# Side-chain swaps in a nanobody against a DUF2750 protein

The target is a DUF2750 domain-containing protein from Bacteroidota.

Target sequence: MKITNKEIEAVSQLEAFQRYEYFIKRVADSEKMYTLVDENGTFAIADIENSAVLSVWSASEFAEENVVDEWRSFSVKEITLEEFEEEIIDMIEKNNWVMNVFSIKGKSGFIVDINEFAKDLSIEMQKYH

Starting nanobody, numbered sequentially along the chain: QVQLVESGGGSVQAGGSLRLSCAASGNTFSIKIVGWFRQAPGKEREGVAALRTGSGTTYYADSVKGRFTVSLDNAKNTVYLQMNSLKPEDTALYYCAATFLTGAGGALRADKYQYWGQGTQVTVSA

Predicted structure:
Amino acid sequence: MKITNKEIEAVSQLEAFQRYEYFIKRVADSEKMYTLVDENGTFAIADIENSAVLSVWSASEFAEENVVDEWRSFSVKEITLEEFEEEIIDMIEKNNWVMNVFSIKGKSGFIVDINEFAKDLSIEMQKYH
Amino acid sequence: QVQLVESGGGSVQAGGSLRLSCAASGNTFSIKIVGWFRQAPGKEREGVAALRTGSGTTYYADSVKGRFTVSLDNAKNTVYLQMNSLKPEDTALYYCAATFLTGAGGALRADKYQYWGQGTQVTVSA
């Protein structure tokens, strides 16, 4: 919403871990992240190497670039950090999902388990105060 | 870092009440949940109550529901545990703990908490 096409292009040239670091910084600041859901509100879950993954992005613009092919009928859903803490982390753990952070067309995101993701995000949030 | 200091422990007769306090200082912005844990001699540490600092959502162990209440005073950066209808089984060393992100299922799990106080003793006489 507030990001430019130049920023989108620049971030899209980064490697997966660099995109992950960008994601963490943006989400620590905005306290929101974005994923894809179907018409019933069910999260888009992919299967990578026998792991079910939940894909997330730092802005709706990045998530919308992934509404293509098998995901073309999905829509972008904003997840506030509060919703993530209260509902989504438990869902991730219960279903043994892994995070797929900031995938882009033709490249997977950074694959990280929920405990490491939560730790990294929390550490980044400390830097703002 | 975050420092946590408990106070308010002591001895009380069964049926009595105590209020524990946990004062937080340091870089508290990143703290998303504060929990109370207890450990009796010969037992594992167990989660008692927890509170999310943002939403105010609370979590309680079944053994204390209806008797204990956790609350937050944002102005003082202090979390309280009001313990009513105390039983001898509540006798334990009580710890305040705090951490970043964890889900509801982790709210009472000690392995999810990063910062810990030194503990305050609660003794309940029959």
């Amino acid at each position: 919403m507030k990001i430019t096409n130049k920023e989108i292009e620049a971030v899209s040239q980064l490697e997966a871990f660099q995109r992950y670091e960008y994601f963490i910084k943006r989400v620590a600041d905005s306290e929101k992240m974005y994923t894809l859901v179907d018409e019933n509100g069910t999260f888009a879950i992919a299967d990578i190497e026998n792991s079910a993954v939940l894909s997330v992005w730092s802005a709706s613009e990045f998530a919308e670039e992934n509404v293509v092919d098998e995901w073309r009928s999905f829509s972008v859903k904003e997840i506030t950090l509060e919703e993530f803490e209260e509902e989504i982390i438990d869902m991730i753990e219960k279903n043994n999902w892994v995070m797929n952070v900031f995938s882009i067309k033709g490249k997977s995101g950074f694959i990280v388990d929920i405990n490491e993701f939560a730790k990294d995000l929390s550490i980044e949030m400390q830097k703002y105060h | 870092q975050v420092q946590l200091v408990e106070s308010g422990g002591g001895s009380v007769q069964a049926g009595g009440s105590l209020r524990l306090s946990c004062a937080a200082s340091g870089n508290t912005f990143s703290i998303k949940i504060v929990g109370w844990f207890r450990q009796a001699p010969g037992k594992e540490r167990e989660g008692v109550a927890a509170l999310r600092t943002g939403s105010g959502t609370t979590y309680y162990a079944d053994s204390v529901k209806g008797r204990f209440t956790v609350s937050l005073d944002n102005a003082k950066n202090t979390v309280y545990l009001q313990m009513n209808s105390l039983k001898p089984e509540d006798t334990a060393l009580y710890y305040c703990a705090a951490t970043f992100l964890t889900g509801a299922g982790g709210a009472l799990r000690a392995d999810k908490y990063q910062y810990w106080g030194q503990g305050t003793q609660v003794t309940v006489s029959a």

All structures and effects on binding described here are computed, not measured.

## Trial 1

The nanobody takes F29→S, V34→Y and T102→S. F29 rests against target H129, V34 has no steady partner, and T102 grazes target E85 and I89. By the model, the variant is less likely to bind than the starting design, which remains the baseline. It has no reliable placement, so the lost aromatic contact at 29 is only one possible cause.

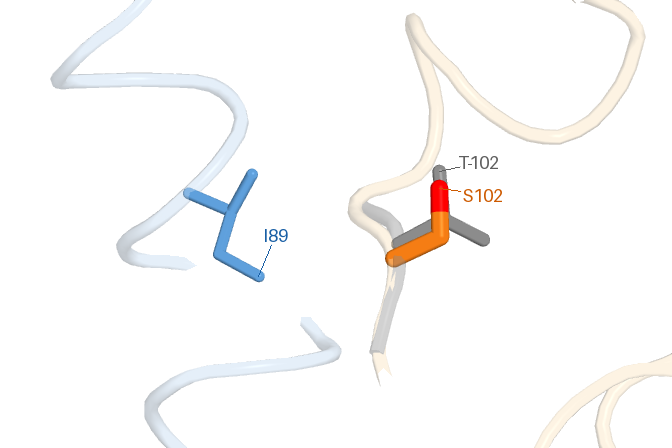
T102→S beside target I89, with the old side chain gray, the new one orange and target residues blue. Only one of the repeated predictions is pictured each time, with dashes for its possible hydrogen bonds; the text follows the consensus of the predictions, so the two can differ.

## Trial 2

Next come S30→H, R52→H and L101→W. S30 hydrogen-bonds to target Q126, and R52 to the backbone of target E85 while salt-bridging E86. L101 lies against target E85, A118 and L121, its backbone bonded to S122. The model finds binding less likely and the pose uncertain. Tryptophan may be too large for the leucine's site, though no swap is isolated.

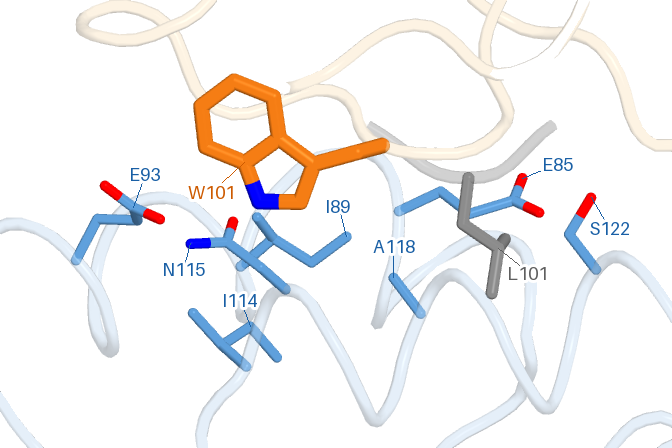
L101→W among target E85, I89, A118 and S122.

## Trial 3

N27→Y changes a residue that skims target Q126 and H129, while L101→H replaces the leucine against target E85, A118 and L121. This pair is predicted less likely to bind, with no dependable pose. A polar ring plausibly suits the leucine's partly hydrophobic surroundings poorly.

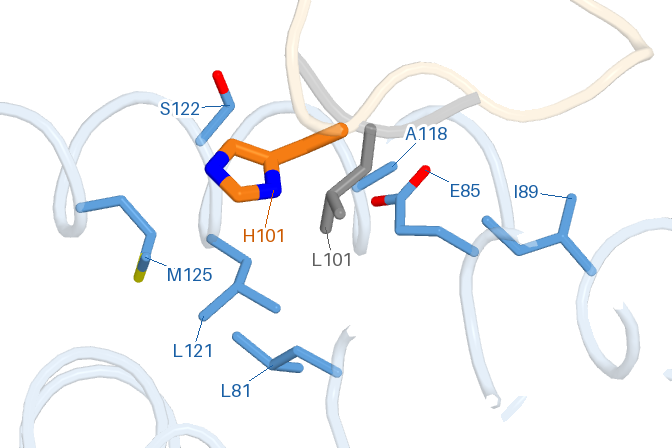
L101→H with target E85, A118, L121 and S122.

## Trial 4

F29→S and T102→S return, now with F100→R. F29 meets target H129, T102 brushes E85 and I89, and F100 covers target S122 and Q126. Binding is less likely by the model, which cannot place the variant convincingly. Removing both phenylalanines probably costs useful packing.

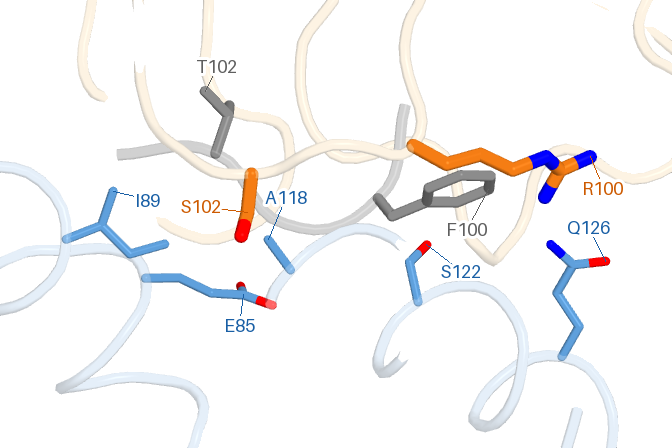
F100→R and T102→S near target E85, I89, S122 and Q126.

## Trial 5

G105→D alone adds a side chain in CDR3, where the glycine's backbone hydrogen-bonds to target D90. The model rates this design far more likely to bind, and it becomes the baseline.

D105 keeps that bond and now leans on D90 despite their like charges. Binder F29, S30 and A104 gain packing against target Q126, I123 and E86 respectively, while L101 leaves target A118 and K112 loses its bond to target N115. Aspartate may help by restricting a flexible loop; the contacts alone hardly explain so large a gain.

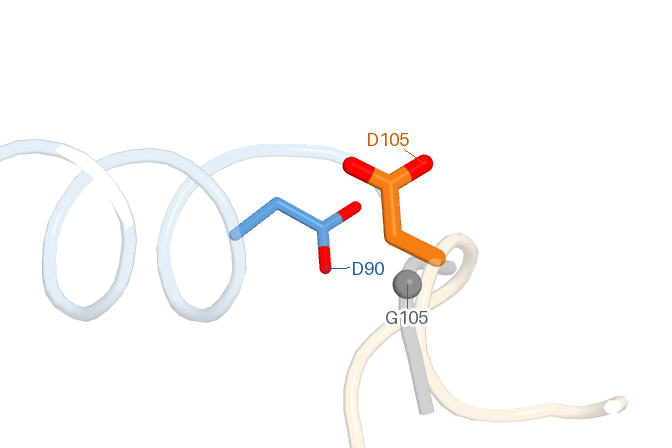
G105→D beside target D90.

## Trial 6

The swaps are S30→Y, R52→K and Y59→I. In this baseline S30 touches target I123, R52 salt-bridges target E85 and E86, and Y59 hydrogen-bonds to E86. The variant is far less likely to bind, by the model, and has no clear pose. Lysine preserves the charge, so lost hydrogen bonds or crowding at 30 seem likelier causes.

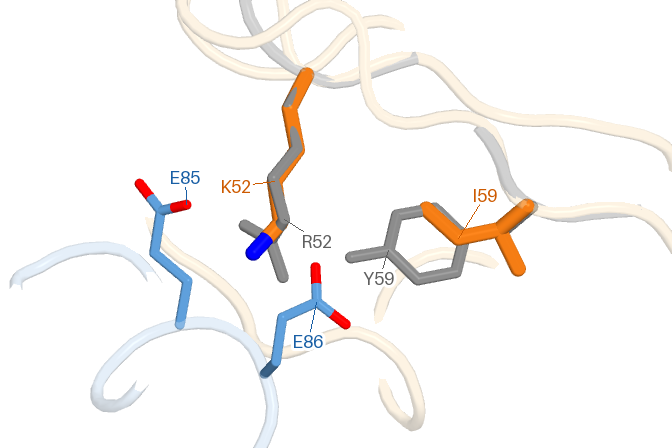
R52→K and Y59→I, laid onto the baseline pose, with target E85 and E86.

## Trial 7

K32→Y, R52→Y and L101→T arrive together. K32 lies along target S122 and M125, R52 pairs with target E85 and E86, and L101 contacts E85, L121 and S122. The prediction is that binding becomes far less likely. With no trustworthy pose, one can only infer that bulky rings and a shortened side chain at 101 fit these helices poorly.

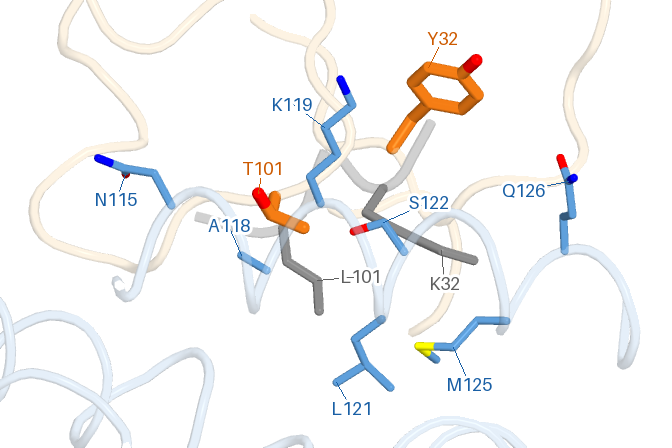
L101→T and K32→Y, overlaid on the baseline pose, with target A118, L121, S122 and M125.

## Trial 8

This trial combines F29→Y, K32→R and T102→V. F29 sits against target Q126 and H129, K32 against S122 and M125, and T102 just reaches E85 and I89. By the model the result is more likely to bind, and all three swaps enter the baseline.

Y29 adds a hydrogen bond to target H129. R32 salt-bridges target E31 and E85 and lies against L81, while V102 remains peripheral. In CDR2, S55 and T57 replace Y59 in bonding to target E86, and R52 loses its bond to the E85 backbone. Arginine's broad guanidinium group can span neighbouring carboxylates, a plausible source of the gain, though the swaps are not separated.

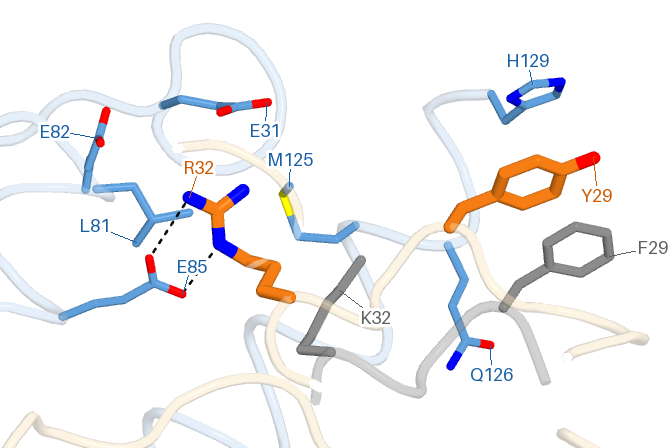
K32→R and F29→Y with target E31, L81, E85 and H129.

## Trial 9

R32→K is paired with F100→R. R32 bridges target E31 and E85, and F100 now nestles against target L121, S122 and M125. The model judges the pair far less likely to bind and settles on no firm pose. Lysine may bridge the acids less well, and arginine at 100 would bring charge onto a largely nonpolar patch.

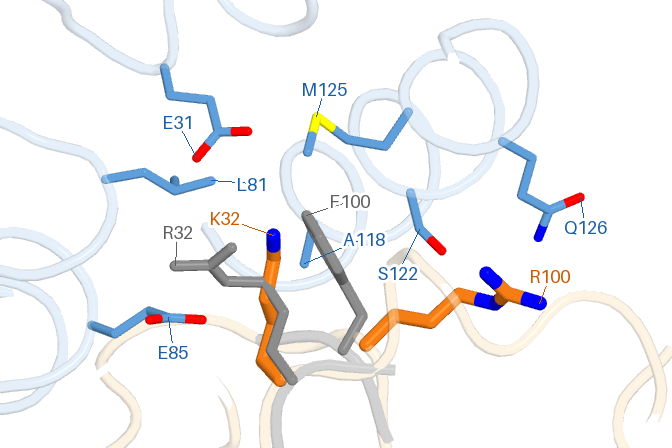
F100→R and R32→K, laid onto the baseline pose, with target E31, E85, S122 and M125.

## Trial 10

Here the swaps are R32→A, F100→R and D105→F. R32 holds target E31 and E85, F100 covers L121, S122 and M125, and D105 contacts target D90 and salt-bridges K94. Binding comes out far less likely in the model. No pose is reliable, but sacrificing salt bridges and aromatic packing together could account for it.

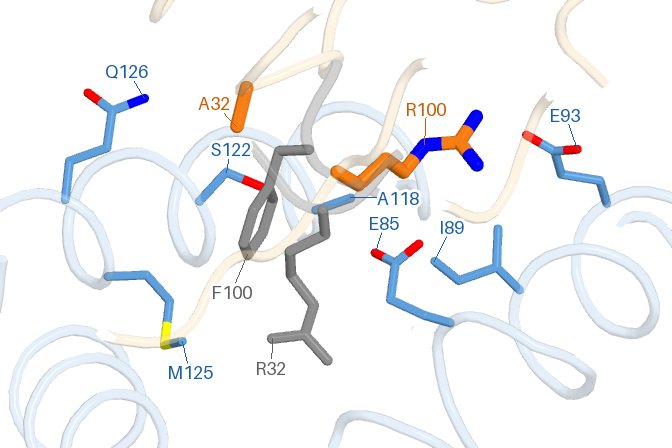
F100→R and R32→A near target E85, A118, S122 and M125.

## Trial 11

R52→Y alone replaces the arginine that lies across target E85 and E86 and salt-bridges the latter. The model makes this design far less likely to bind. Tyrosine still touches both glutamates, but the salt bridge is gone. Either the lost charge or the fit of a rigid ring could be responsible.

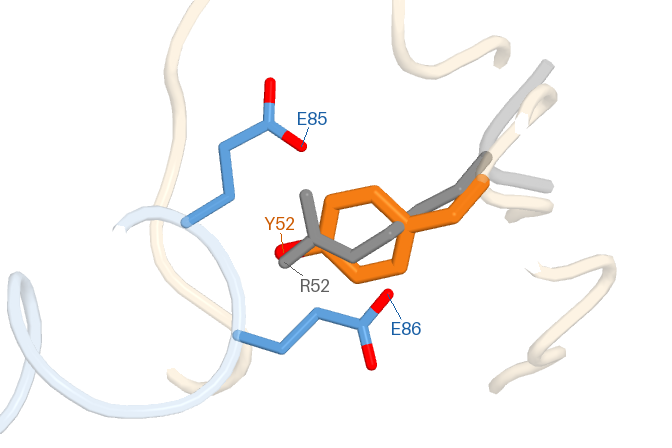
R52→Y against target E85 and E86.

## Trial 12

Y29→R, L101→D and K112→D each alter charge. Y29 bonds to target H129, L101 contacts target E85, I89 and A118, and K112 pairs with target E93. The variant is predicted far less likely to bind, and its placement is unresolved. The new aspartates would probably be repelled by E85 and E93.

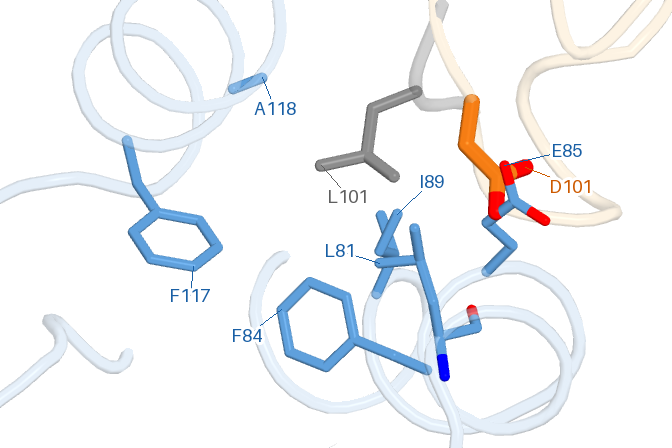
L101→D, overlaid on the baseline pose, among target F84, E85, I89 and A118.

## Trial 13

R32→D comes with G103→K. R32 engages target E31, L81 and E85, while G103 passes lightly over E85, I89 and D90. By the model, binding is far less likely, with no credible pose. Aspartate would face an acidic cluster, and there may be no room for lysine at 103.

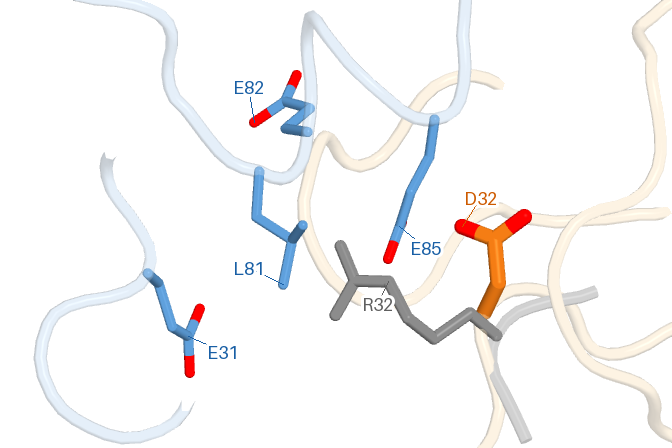
R32→D with target E31, L81, E82 and E85.

## Trial 14

R52→M and D105→E change the salt-bridge partners of target E86 and K94 respectively. The model finds the variant about as likely to bind, so the baseline stands.

Both bridges disappear, as does R32's packing against target E85. Yet M52 still lies across E85 and E86, and E105 keeps the backbone bond to target D90. Unless the swaps offset each other, charge at 52 looks dispensable, suggesting that tyrosine's problem there is shape.

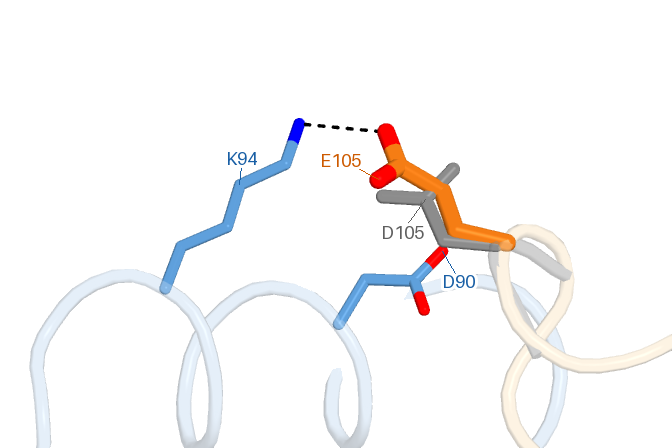
D105→E with target D90 and K94.

## Trial 15

I33→A in CDR1 and G54→R in CDR2 alter residues with no lasting target contact. The design is more likely to bind, by the model, and becomes the baseline.

R54 forms a salt bridge with target E31, while A33 stays out of contact. R52 gains a salt bridge and a backbone hydrogen bond with target E85, as R32 and L101 lose packing there. Extra positive charge beside the acids is the likely benefit, although A33 could act indirectly.

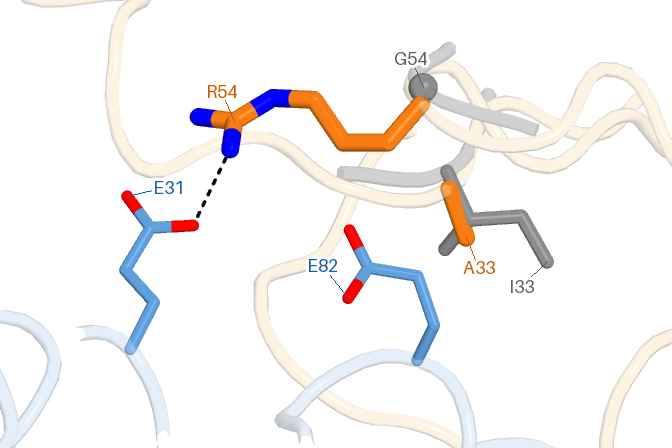
G54→R and I33→A with target E31 and E82.

## Trial 16

S30→T, S55→K and G106→K span all three loops. S30 hydrogen-bonds to target S122 and Q126, S55 to target E86, and G106 grazes D90. Predicted more likely to bind, this variant is carried forward as the baseline.

T30 and K55 trade those hydrogen bonds for packing against target M125 and E82 respectively, and K106 salt-bridges target E93. The lysines plausibly complement the acidic helix, but no single swap can be credited.

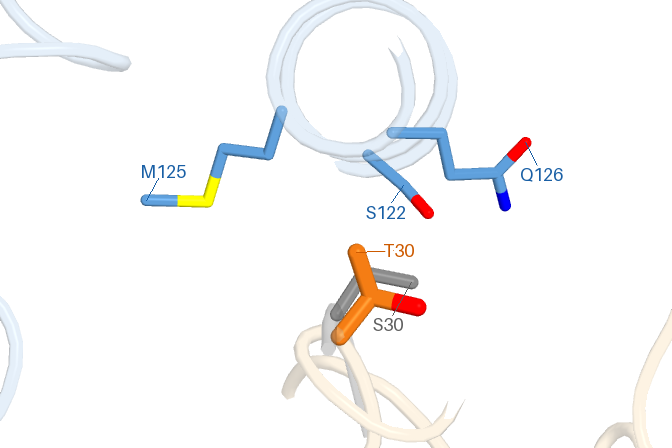
S30→T beside target S122, M125 and Q126.

## Trial 17

G103→N alone changes the glycine skimming target E85, I89 and D90. The model considers binding far less likely and yields no secure pose. As with lysine here, a side chain may crowd the helix, or the loop may need backbone angles that favor glycine.

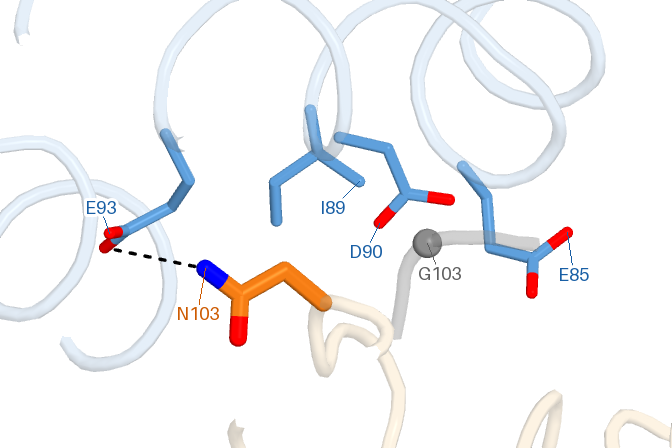
G103→N near target E85, I89, D90 and E93.

## Trial 18

R32→V replaces an arginine that now salt-bridges target E31, E82 and E85 and rests on L81. This one swap leaves the nanobody far less likely to bind, by the model. The pose is undetermined, but short, neutral valine cannot form those bridges, which probably explains the loss.

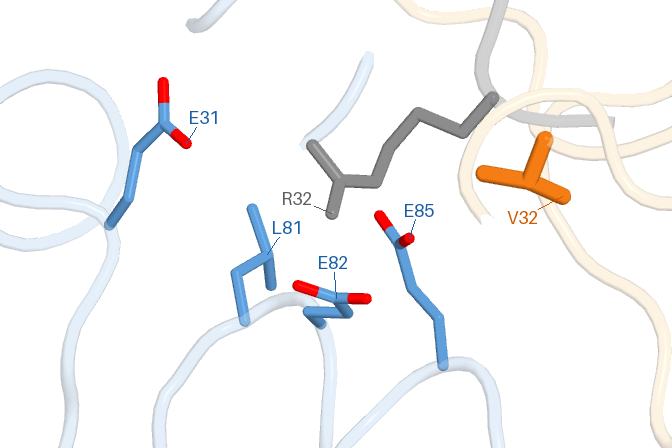
R32→V with target E31, L81, E82 and E85.

## The best design and what the target favors

The best design is that of trial 16, predicted far more likely to bind than the start and with a confidently modelled interface. It carries F29→Y, S30→T, K32→R, I33→A, G54→R, S55→K, T102→V, G105→D and G106→K.

Final sequence: QVQLVESGGGSVQAGGSLRLSCAASGNTYTIRAVGWFRQAPGKEREGVAALRTRKGTTYYADSVKGRFTVSLDNAKNTVYLQMNSLKPEDTALYYCAATFLVGADKALRADKYQYWGQGTQVTVSA

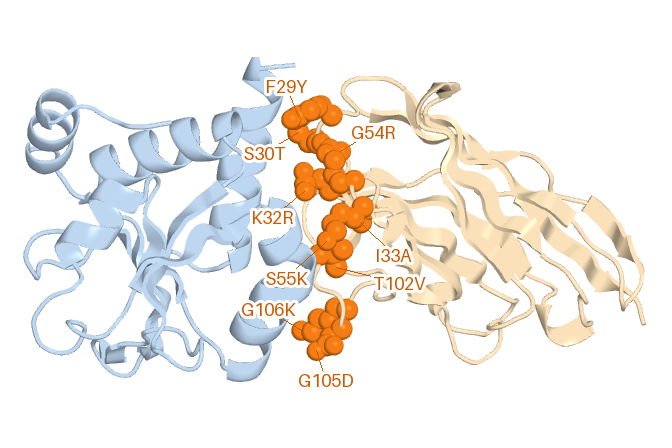
The final complex, with the target pale blue, the binder pale orange and side chains that differ from the start as orange spheres.

The predictions favor long, positive side chains facing the target's acids. Binder R32 is the clearest case, joining target E31, E82 and E85. Around it, R54 and K55 end up against target E82, while farther along the helix K106 and K112 pair with target E93. Position 52 appears to need a long, flexible side chain across target E85 and E86, either arginine or perhaps methionine.

They also favor hydrophobic packing next to those charges: binder F100 on target A118, L121 and M125, L101 on target F84 and A118, and an aromatic at 29 against target H129. The evidence for these comes from combined swaps. CDR3 does best with glycine at 103 and aspartate, or possibly glutamate, at 105, with the backbone at 104 and 105 bonded to target D90.

The model disfavors short or acidic residues at 32, a ring at 52 and added bulk at 103. Less certainly, it also disfavors arginine at 100, polar or oversized residues at 101, and an acid at 112.